Biochemist: Which surface does this nanobody cover on its target, an HTH marR-type domain-containing protein?

The target sequence is: MPIRSKCACTRVRRAARVLTSLYDEALATTGLTIAQFALLRAVGRLETPNVSELAEEMALERSTLGRNVLVLQRMRLLDVTEGDDLRARRITMTTRAQRLVSSCLPKWEQAQRKVEARLGKEGVSTLFGLLERLEAVT

The starting nanobody is: QVQLVETGGGLVQPGGSLRLSCTASGFSSRTQFMTWYRQAPGKQRELVAVIDIKYGPINYTDSVRGRFTISRDNTKNMVYLQMNSLKPEDTAVYYCNVDLGYSWGQGTQVTVSS

Folding the sequences together gives this model.
Amino acid sequence: MPIRSKCACTRVRRAARVLTSLYDEALATTGLTIAQFALLRAVGRLETPNVSELAEEMALERSTLGRNVLVLQRMRLLDVTEGDDLRARRITMTTRAQRLVSSCLPKWEQAQRKVEARLGKEGVSTLFGLLERLEAVT
Amino acid sequence: QVQLVETGGGLVQPGGSLRLSCTASGFSSRTQFMTWYRQAPGKQRELVAVIDIKYGPINYTDSVRGRFTISRDNTKNMVYLQMNSLKPEDTAVYYCNVDLGYSWGQGTQVTVSS
Repeated sequence: MPIRSKCACTRVRRAARVLTSLYDEALATTGLTIAQFALLRAVGRLETPNVSELAEEMALERSTLGRNVLVLQRMRLLDVTEGDDLRARRITMTTRAQRLVSSCLPKWEQAQRKVEARLGKEGVSTLFGLLERLEAVT
Repeated sequence: QVQLVETGGGLVQPGGSLRLSCTASGFSSRTQFMTWYRQAPGKQRELVAVIDIKYGPINYTDSVRGRFTISRDNTKNMVYLQMNSLKPEDTAVYYCNVDLGYSWGQGTQVTVSS
């Protein structure tokens, strides 16, 4: 048995890097990272969010979220409406993004199946419950 | 709560066709994806077809592209899978699903055998 850190933060960060690599590999041919795919999915779920709503959904700082939106806008995957109040500006998926998200779903599903095969259905459920409890600490 | 009922499976010869139907109750205005999955004996369940009912795009796994067509009837809360040019490899239990969830119906058996 390998010696591993007993720091909860270190363990979760290592697991996150491993999963990020797994999902990025599954999406490699699409041109999206898992982080970008997740952001596009969040825009779809919230319909026309502003930056603050989207940052809250993603648990990211506004400045980090804003830079990520700008990258996707430059890729022609997001539109941001004009407005005097930055908090009133709305973010939507372009038609190109809608098609791209759809084409990613089978590949994303393959990554989901690998996680389920590793942990089992009960293992996945337990993991999600524990993560929810951890997120409630802050 | 979404309830899913799949019908239309059966035994068919290679090259034949079947049309699967899924009745889903409990759809909301926030429902976005309707999907068909299949699970062959000894294999993991795999996504076969997806329709984004909010934005419109449709996609398929490569092995069925050009042979299968997913569609929906908004007035009846129904989703369909038209399966043409069936091959023995398509033999599986077929399941529909909503929003990539973990709630599953009984599925409908499709058997392609010469």

Structural biologist: A mostly helical surface, spanning target R41 to E47 and M93 to about K121. Binder F33 and V50 rest on target L105, CDR2 lies along target Q98 to S103, and binder Y37, in the framework, hydrogen-bonds to target E109. Numbering is sequential along each chain, with no antibody scheme. All structures and outcomes here are computed predictions, not binding measurements.

Biochemist: Taking the starting nanobody as the baseline, what do Y55→R and I58→T in CDR2 do?

Structural biologist: Predicted affinity is much lower. Binder Y55 lies against target G44, M93 and Q98, while I58 only grazes target S102. The candidate cannot be placed reliably on the target. Losing the ring is the likelier cause, though the mutations are not separated.

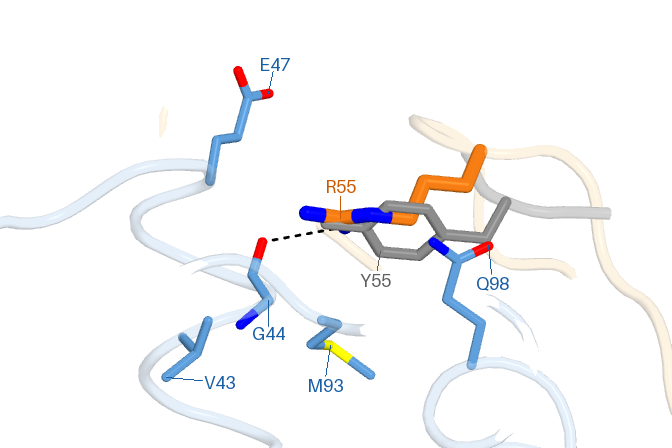
Y55→R near target G44, M93 and Q98, with the old side chain gray, the new one orange and target residues blue. Each close-up shows one of several predicted models, with close polar atoms joined by dashes; only those that persist from model to model count as bonds in the text.

Biochemist: What about P57→H with I58→F, in the same loop?

Structural biologist: That scores level with the baseline and is not kept. Histidine retains proline's contacts with target Q98 and R99 and adds a hydrogen bond to Q98, while phenylalanine finds no lasting partner. Binder R30 also gains a salt bridge to target E57, so extra contacts need not mean a better design.

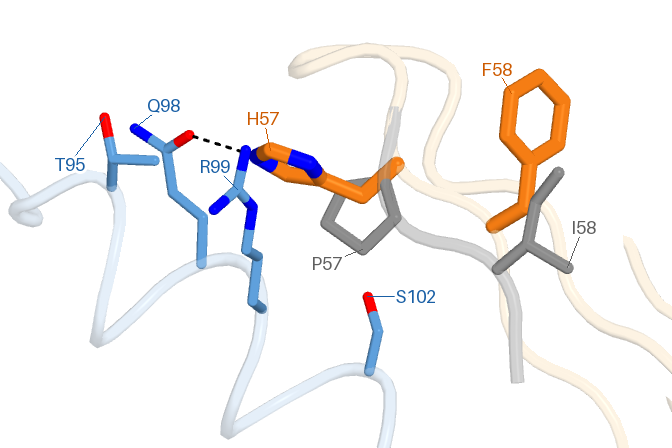
P57→H and I58→F beside target Q98, R99 and S102.

Biochemist: And T31→I in CDR1 together with Y55→F?

Structural biologist: The predicted effect is neutral, so the baseline stands. Neither residue at binder position 31 engages the target. F55 still meets target G44 and Q98, though not M93, suggesting that the tyrosine hydroxyl is dispensable.

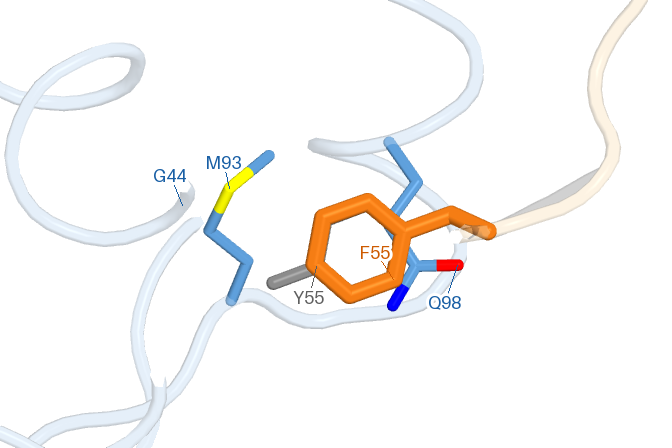
Y55→F with target G44, M93 and Q98.

Biochemist: How do the CDR2 mutations V50→Y and N59→L fare?

Structural biologist: They underperform in silico. Tyrosine keeps target L105 and reaches S102, while leucine keeps target S102 but loses S103. The framework contacts shift too: binder R45 gains a salt bridge to target E109, but binder L47 leaves target P106 and E109. The added bulk may reseat the nanobody, though either mutation could be responsible.

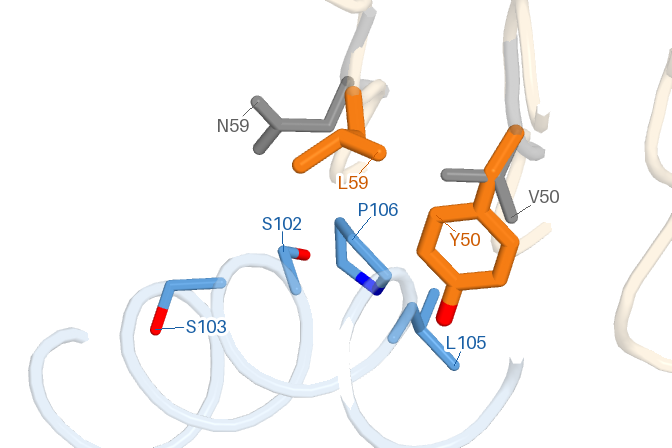
V50→Y and N59→L near target S102, S103, L105 and P106, with the old binder laid onto the new pose.

Biochemist: In CDR3, what comes of G101→R and Y102→W?

Structural biologist: Predicted affinity is higher, and both enter the baseline. Binder Y102 only brushes target Q112, R113 and V124, whereas tryptophan settles against Q112, E116, V124 and F128. Its larger ring plausibly covers the hydrophobic valine and phenylalanine better. Binder position 101 has no stable contact before or after, although an effect on loop shape is possible.

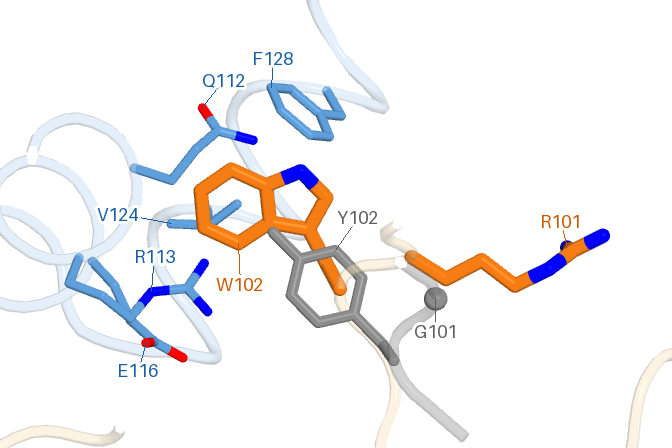
G101→R and Y102→W with target Q112, E116, V124 and F128.

Biochemist: What does T31→I do alone?

Structural biologist: Predicted affinity is essentially unchanged, and threonine stays. Neither side chain makes a lasting contact with the target, so the added hydrophobic surface apparently has nothing to cover.

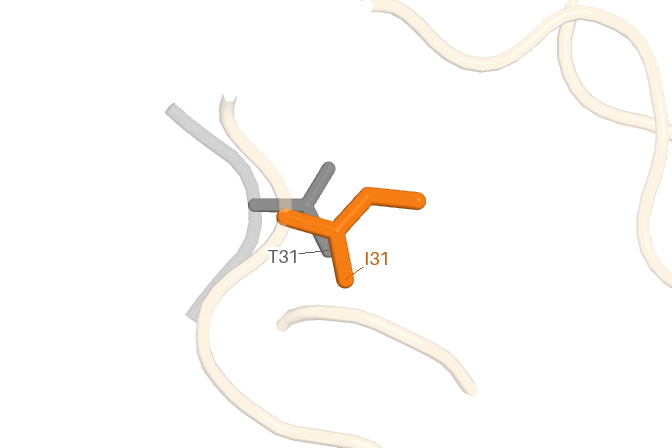
T31→I, with no target residue close enough to draw.

Biochemist: Suppose Y55→N is paired with W102→Y?

Structural biologist: The candidate scores far below the baseline, and no dependable complex emerges. It removes the ring beside target G44, M93 and Q98 and shrinks the one beside target V124 and F128. Both losses may contribute.

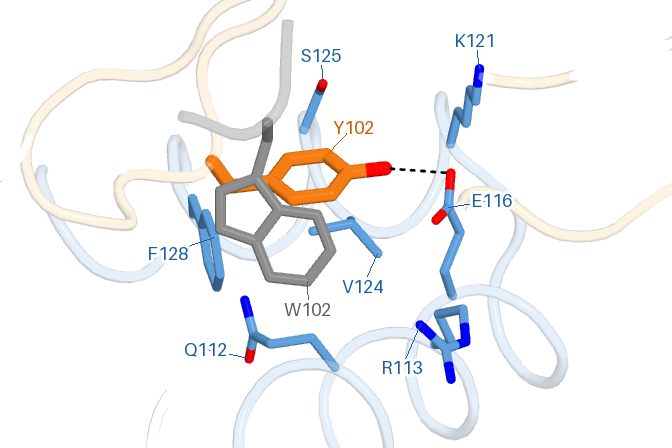
W102→Y near target Q112, E116, V124 and F128.

Biochemist: What happens with F33→P in CDR1?

Structural biologist: The predicted effect is strongly negative. Binder F33 sits against target R41 and L105, and with proline the nanobody has no convincing placement. Proline takes away the aromatic surface and constrains the backbone, so either packing or local folding could suffer.

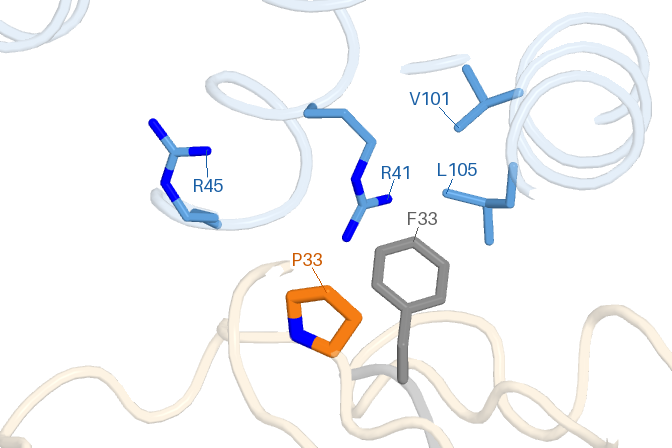
F33→P beside target R41 and L105.

Biochemist: And W102→I by itself?

Structural biologist: It underperforms by a wide margin in silico. Of tryptophan's target partners, Q112, E116, V124 and F128, isoleucine retains only F128. A hydrogen bond gained between binder Q44 and the backbone of target R113 does not compensate. Hydrophobicity alone seems insufficient where a broad, flat ring can span the patch.

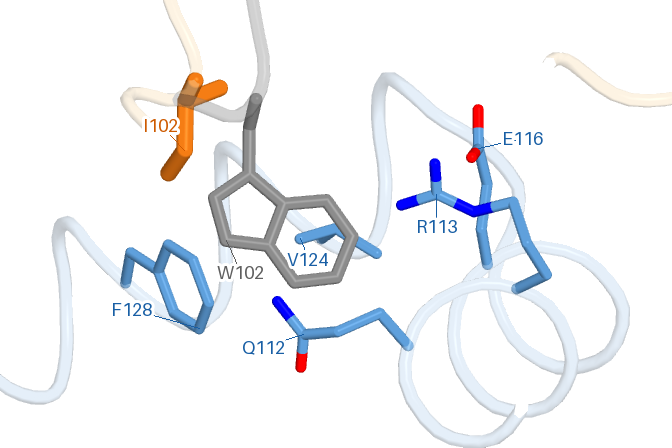
W102→I among target Q112, E116, V124 and F128.

Biochemist: Back in CDR2, how does N59→T compare?

Structural biologist: It outperforms the baseline in silico and is carried forward. Asparagine simply rests against target S102 and S103. Threonine keeps those contacts, reaches target P106, and hydrogen-bonds to both the side chain and backbone of S102. Its short, branched shape probably holds the hydroxyl at a suitable distance from this helix.

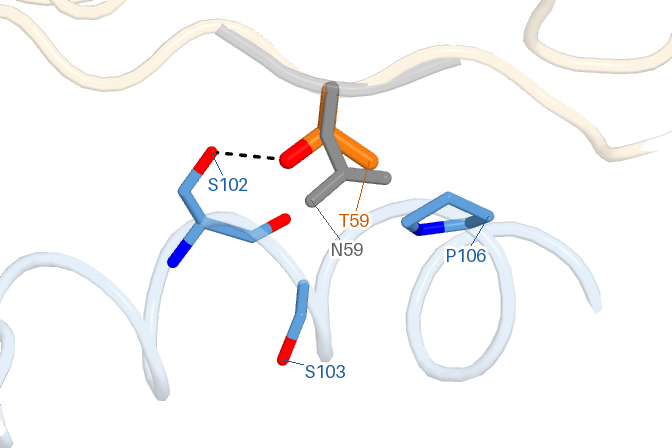
N59→T with target S102, S103 and P106.

Biochemist: What is the result for Y55→N with W102→D?

Structural biologist: Predicted affinity is far lower, with no trustworthy binding arrangement. In this baseline, binder W102 covers target Q112, V115, E116, V124 and F128. Aspartate would bring a negative charge to a largely hydrophobic patch beside a glutamate, which is probably unfavorable, but the ring at binder position 55 is lost as well.

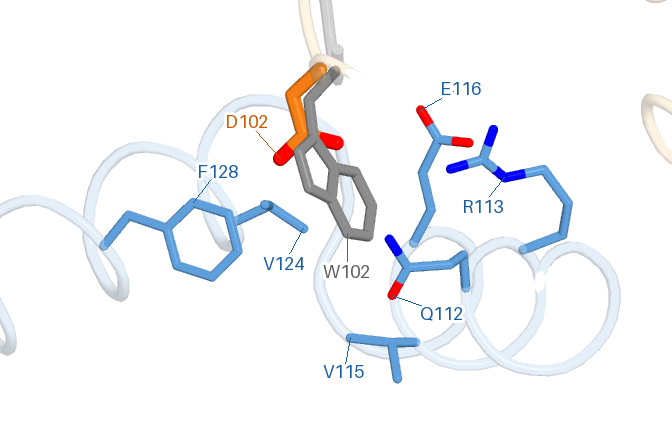
W102→D near target V115, E116, V124 and F128, with the variant laid onto the earlier design's pose.

Biochemist: How about K54→Y in CDR2 and L100→F in CDR3?

Structural biologist: The predicted effect is positive, and this candidate becomes the baseline. Leucine touches only target W108, while phenylalanine also reaches R41, L105 and E109. Tyrosine stays against target E47 but gives up lysine's salt bridge there and its hydrogen bond to the backbone of target G44. Meanwhile, binder R30 gains hydrogen bonds to the backbone of target G44 and R45. Fuller packing around the phenylalanine is a plausible reason for the gain, but the credit belongs to the pair.

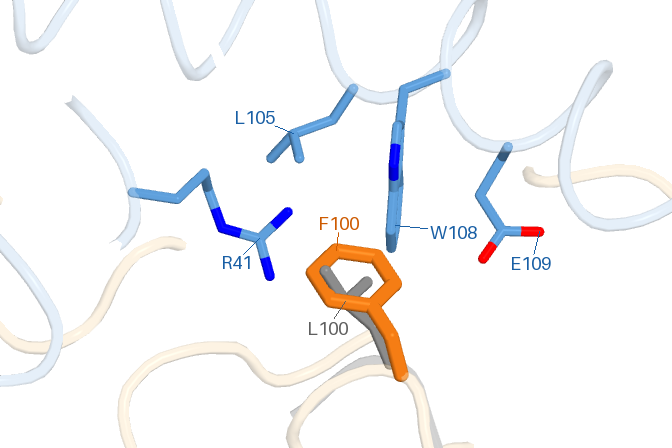
L100→F among target R41, L105, W108 and E109.

Biochemist: What does F100→I do from there?

Structural biologist: It scores far below the baseline. The ring that spans target R41, L105, W108 and E109 is gone, and the nanobody's position becomes uncertain. As a lone mutation, it shows that this site matters in the predictions, perhaps because a shorter, branched side chain cannot fill the space.

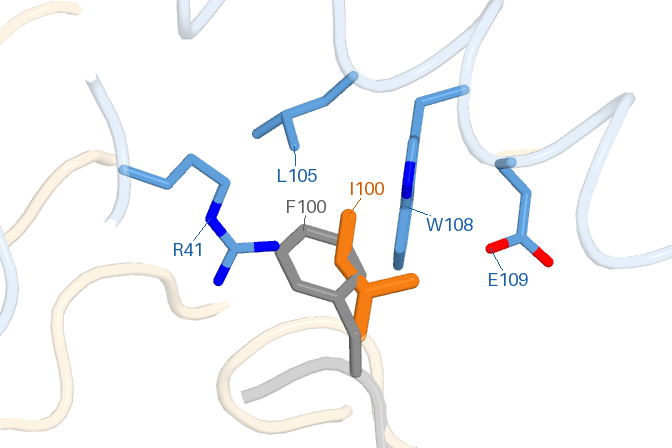
F100→I beside target R41, L105, W108 and E109.

Biochemist: And Y54→Q combined with F100→Y?

Structural biologist: The predicted effect is large and negative. Glutamine trades target E47 for G44, hydrogen-bonding to its backbone, while binder R30 loses its own bond there. Binder Y100 keeps target L105 and W108 but loses R41 and E109, and binder P57 comes away from target R99. The extra hydroxyl may fit poorly, although the glutamine could also be at fault.

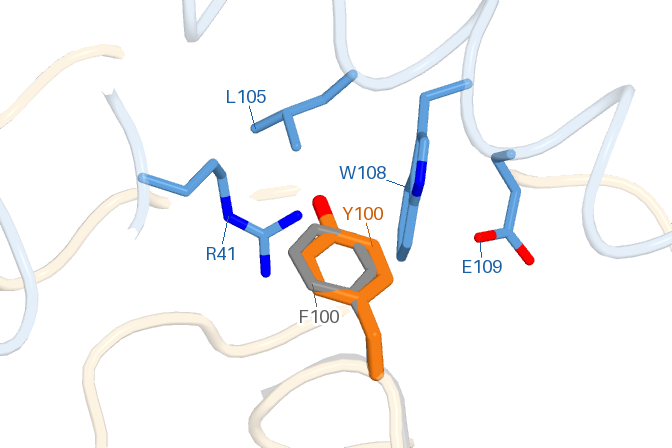
F100→Y with target R41, L105, W108 and E109.

Biochemist: What follows from Q32→N in CDR1 with Y54→D?

Structural biologist: Much lower predicted affinity, and no well-defined complex. Binder Q32 only skims target G44 and R45, while binder Y54 leans on target E47. Aspartate might be repelled by that glutamate, but there are no reliable new contacts to confirm it.

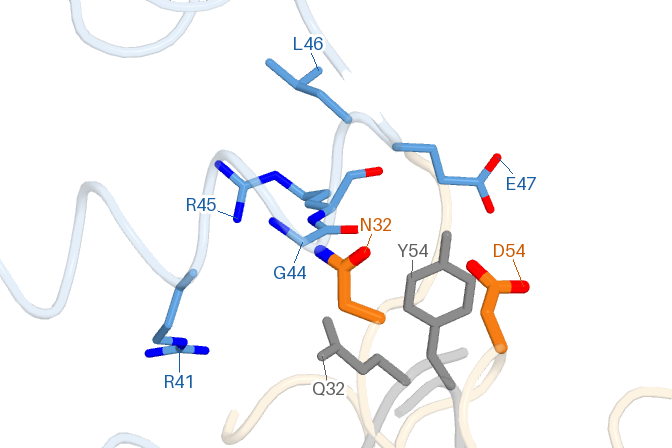
Q32→N and Y54→D near target G44, R45 and E47.

Biochemist: How does a candidate with Y55→H and W102→Y do?

Structural biologist: It underperforms heavily in silico. Histidine keeps target M93 and Q98 but loses G44. Tyrosine hydrogen-bonds to target Q112 and still touches V124 and F128, but no longer E116. Binder P57 also loses target R99, and binder F100 loses target E109, so the smaller rings may loosen the wider interface.

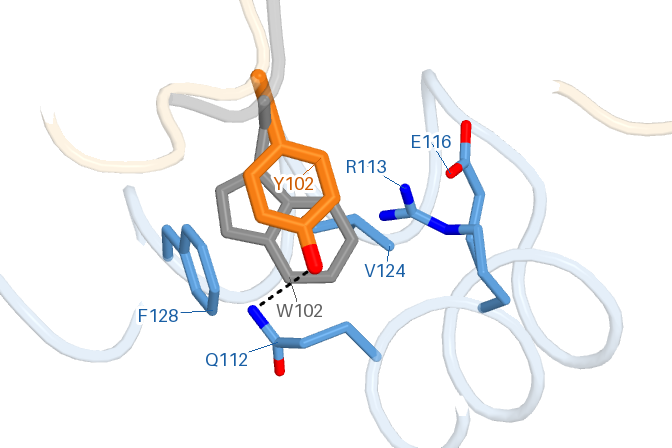
W102→Y beside target Q112, E116, V124 and F128.

Biochemist: What about I58→F with F100→Y?

Structural biologist: Predicted affinity is sharply lower, and the candidate cannot be positioned with confidence. Binder I58 is marginal to the interface, and I58→F is tolerated in the earlier pairing with P57→H. Suspicion therefore falls on the hydroxyl added where binder F100 meets target R41, L105, W108 and E109.

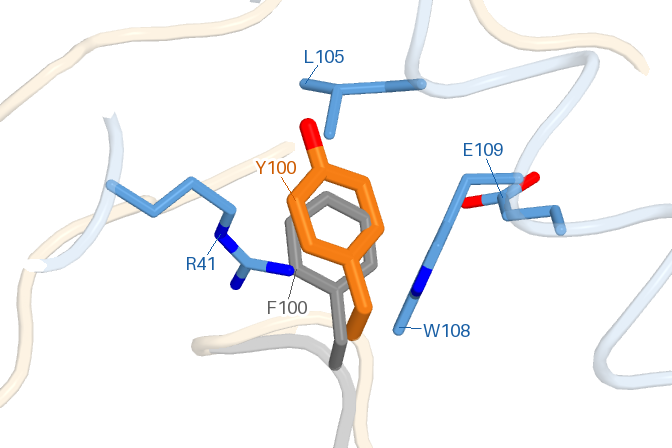
F100→Y near target R41, L105, W108 and E109.

Biochemist: And Y55→F with W102→Y?

Structural biologist: This scores below the baseline. Phenylalanine preserves the contacts with target G44, M93 and Q98. Tyrosine again bonds to target Q112 and loses E116, while binder F100 loses target R41 and E109. Since Y55→F appears neutral earlier, the missing tryptophan probably explains the drop. The penalty is milder than with H55 alongside the same Y102, which favors phenylalanine over histidine.

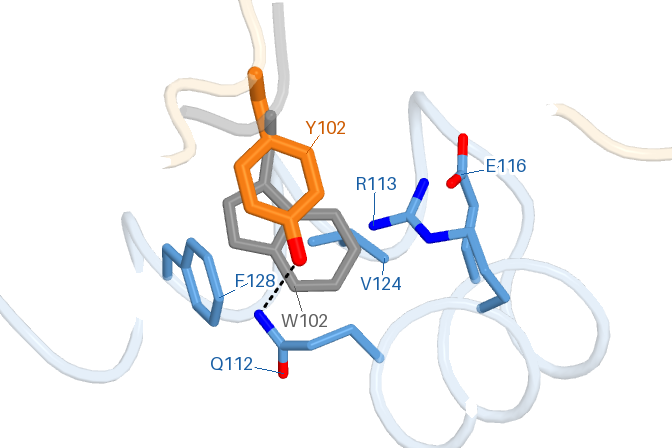
W102→Y with target Q112, R113, E116, V124 and F128.

Biochemist: Which design comes out best overall?

Structural biologist: The one carrying K54→Y, N59→T, L100→F, G101→R and Y102→W. Its predicted affinity is far higher than the starting nanobody's, and its interface is modelled with confidence.

Its sequence is: QVQLVETGGGLVQPGGSLRLSCTASGFSSRTQFMTWYRQAPGKQRELVAVIDIYYGPITYTDSVRGRFTISRDNTKNMVYLQMNSLKPEDTAVYYCNVDFRWSWGQGTQVTVSS

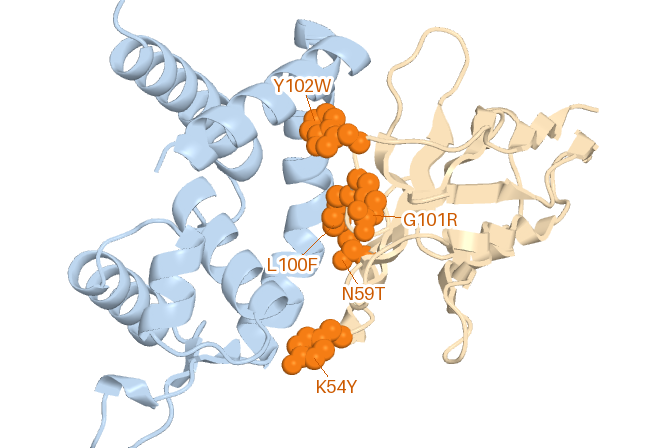
The whole final complex, with the target pale blue, the binder pale orange and the side chains that differ from the start as orange spheres.

Biochemist: So what does this target want from a binder?

Structural biologist: The predictions favor aromatic rings matched to each patch. In CDR3, that means tryptophan at 102, across target Q112, E116, V124 and F128, and phenylalanine at 100, against target R41, L105, W108 and E109. They also favor keeping binder F33 on target R41 and L105, and tyrosine or phenylalanine at 55 beside target G44 and Q98.

Polar contacts surround those rings. Threonine is preferred at binder position 59, where it bonds to target S102. In the best model, binder Y37 bonds to target E109, and binder R30 bonds to the backbone of target G44 and R45 and forms a salt bridge with target E47. Binder Y54 lies against that glutamate too, although neither its contribution nor that of binder R101 is isolated.

Mutations at binder positions 31, 57 and 58 bring no predicted gain. The predictions argue against proline at 33, isoleucine at 100 and smaller side chains at 102. From paired mutations only, they also discourage tyrosine at 100, arginine, asparagine or histidine at 55, aspartate or glutamine at 54, and tyrosine at 50 with leucine at 59.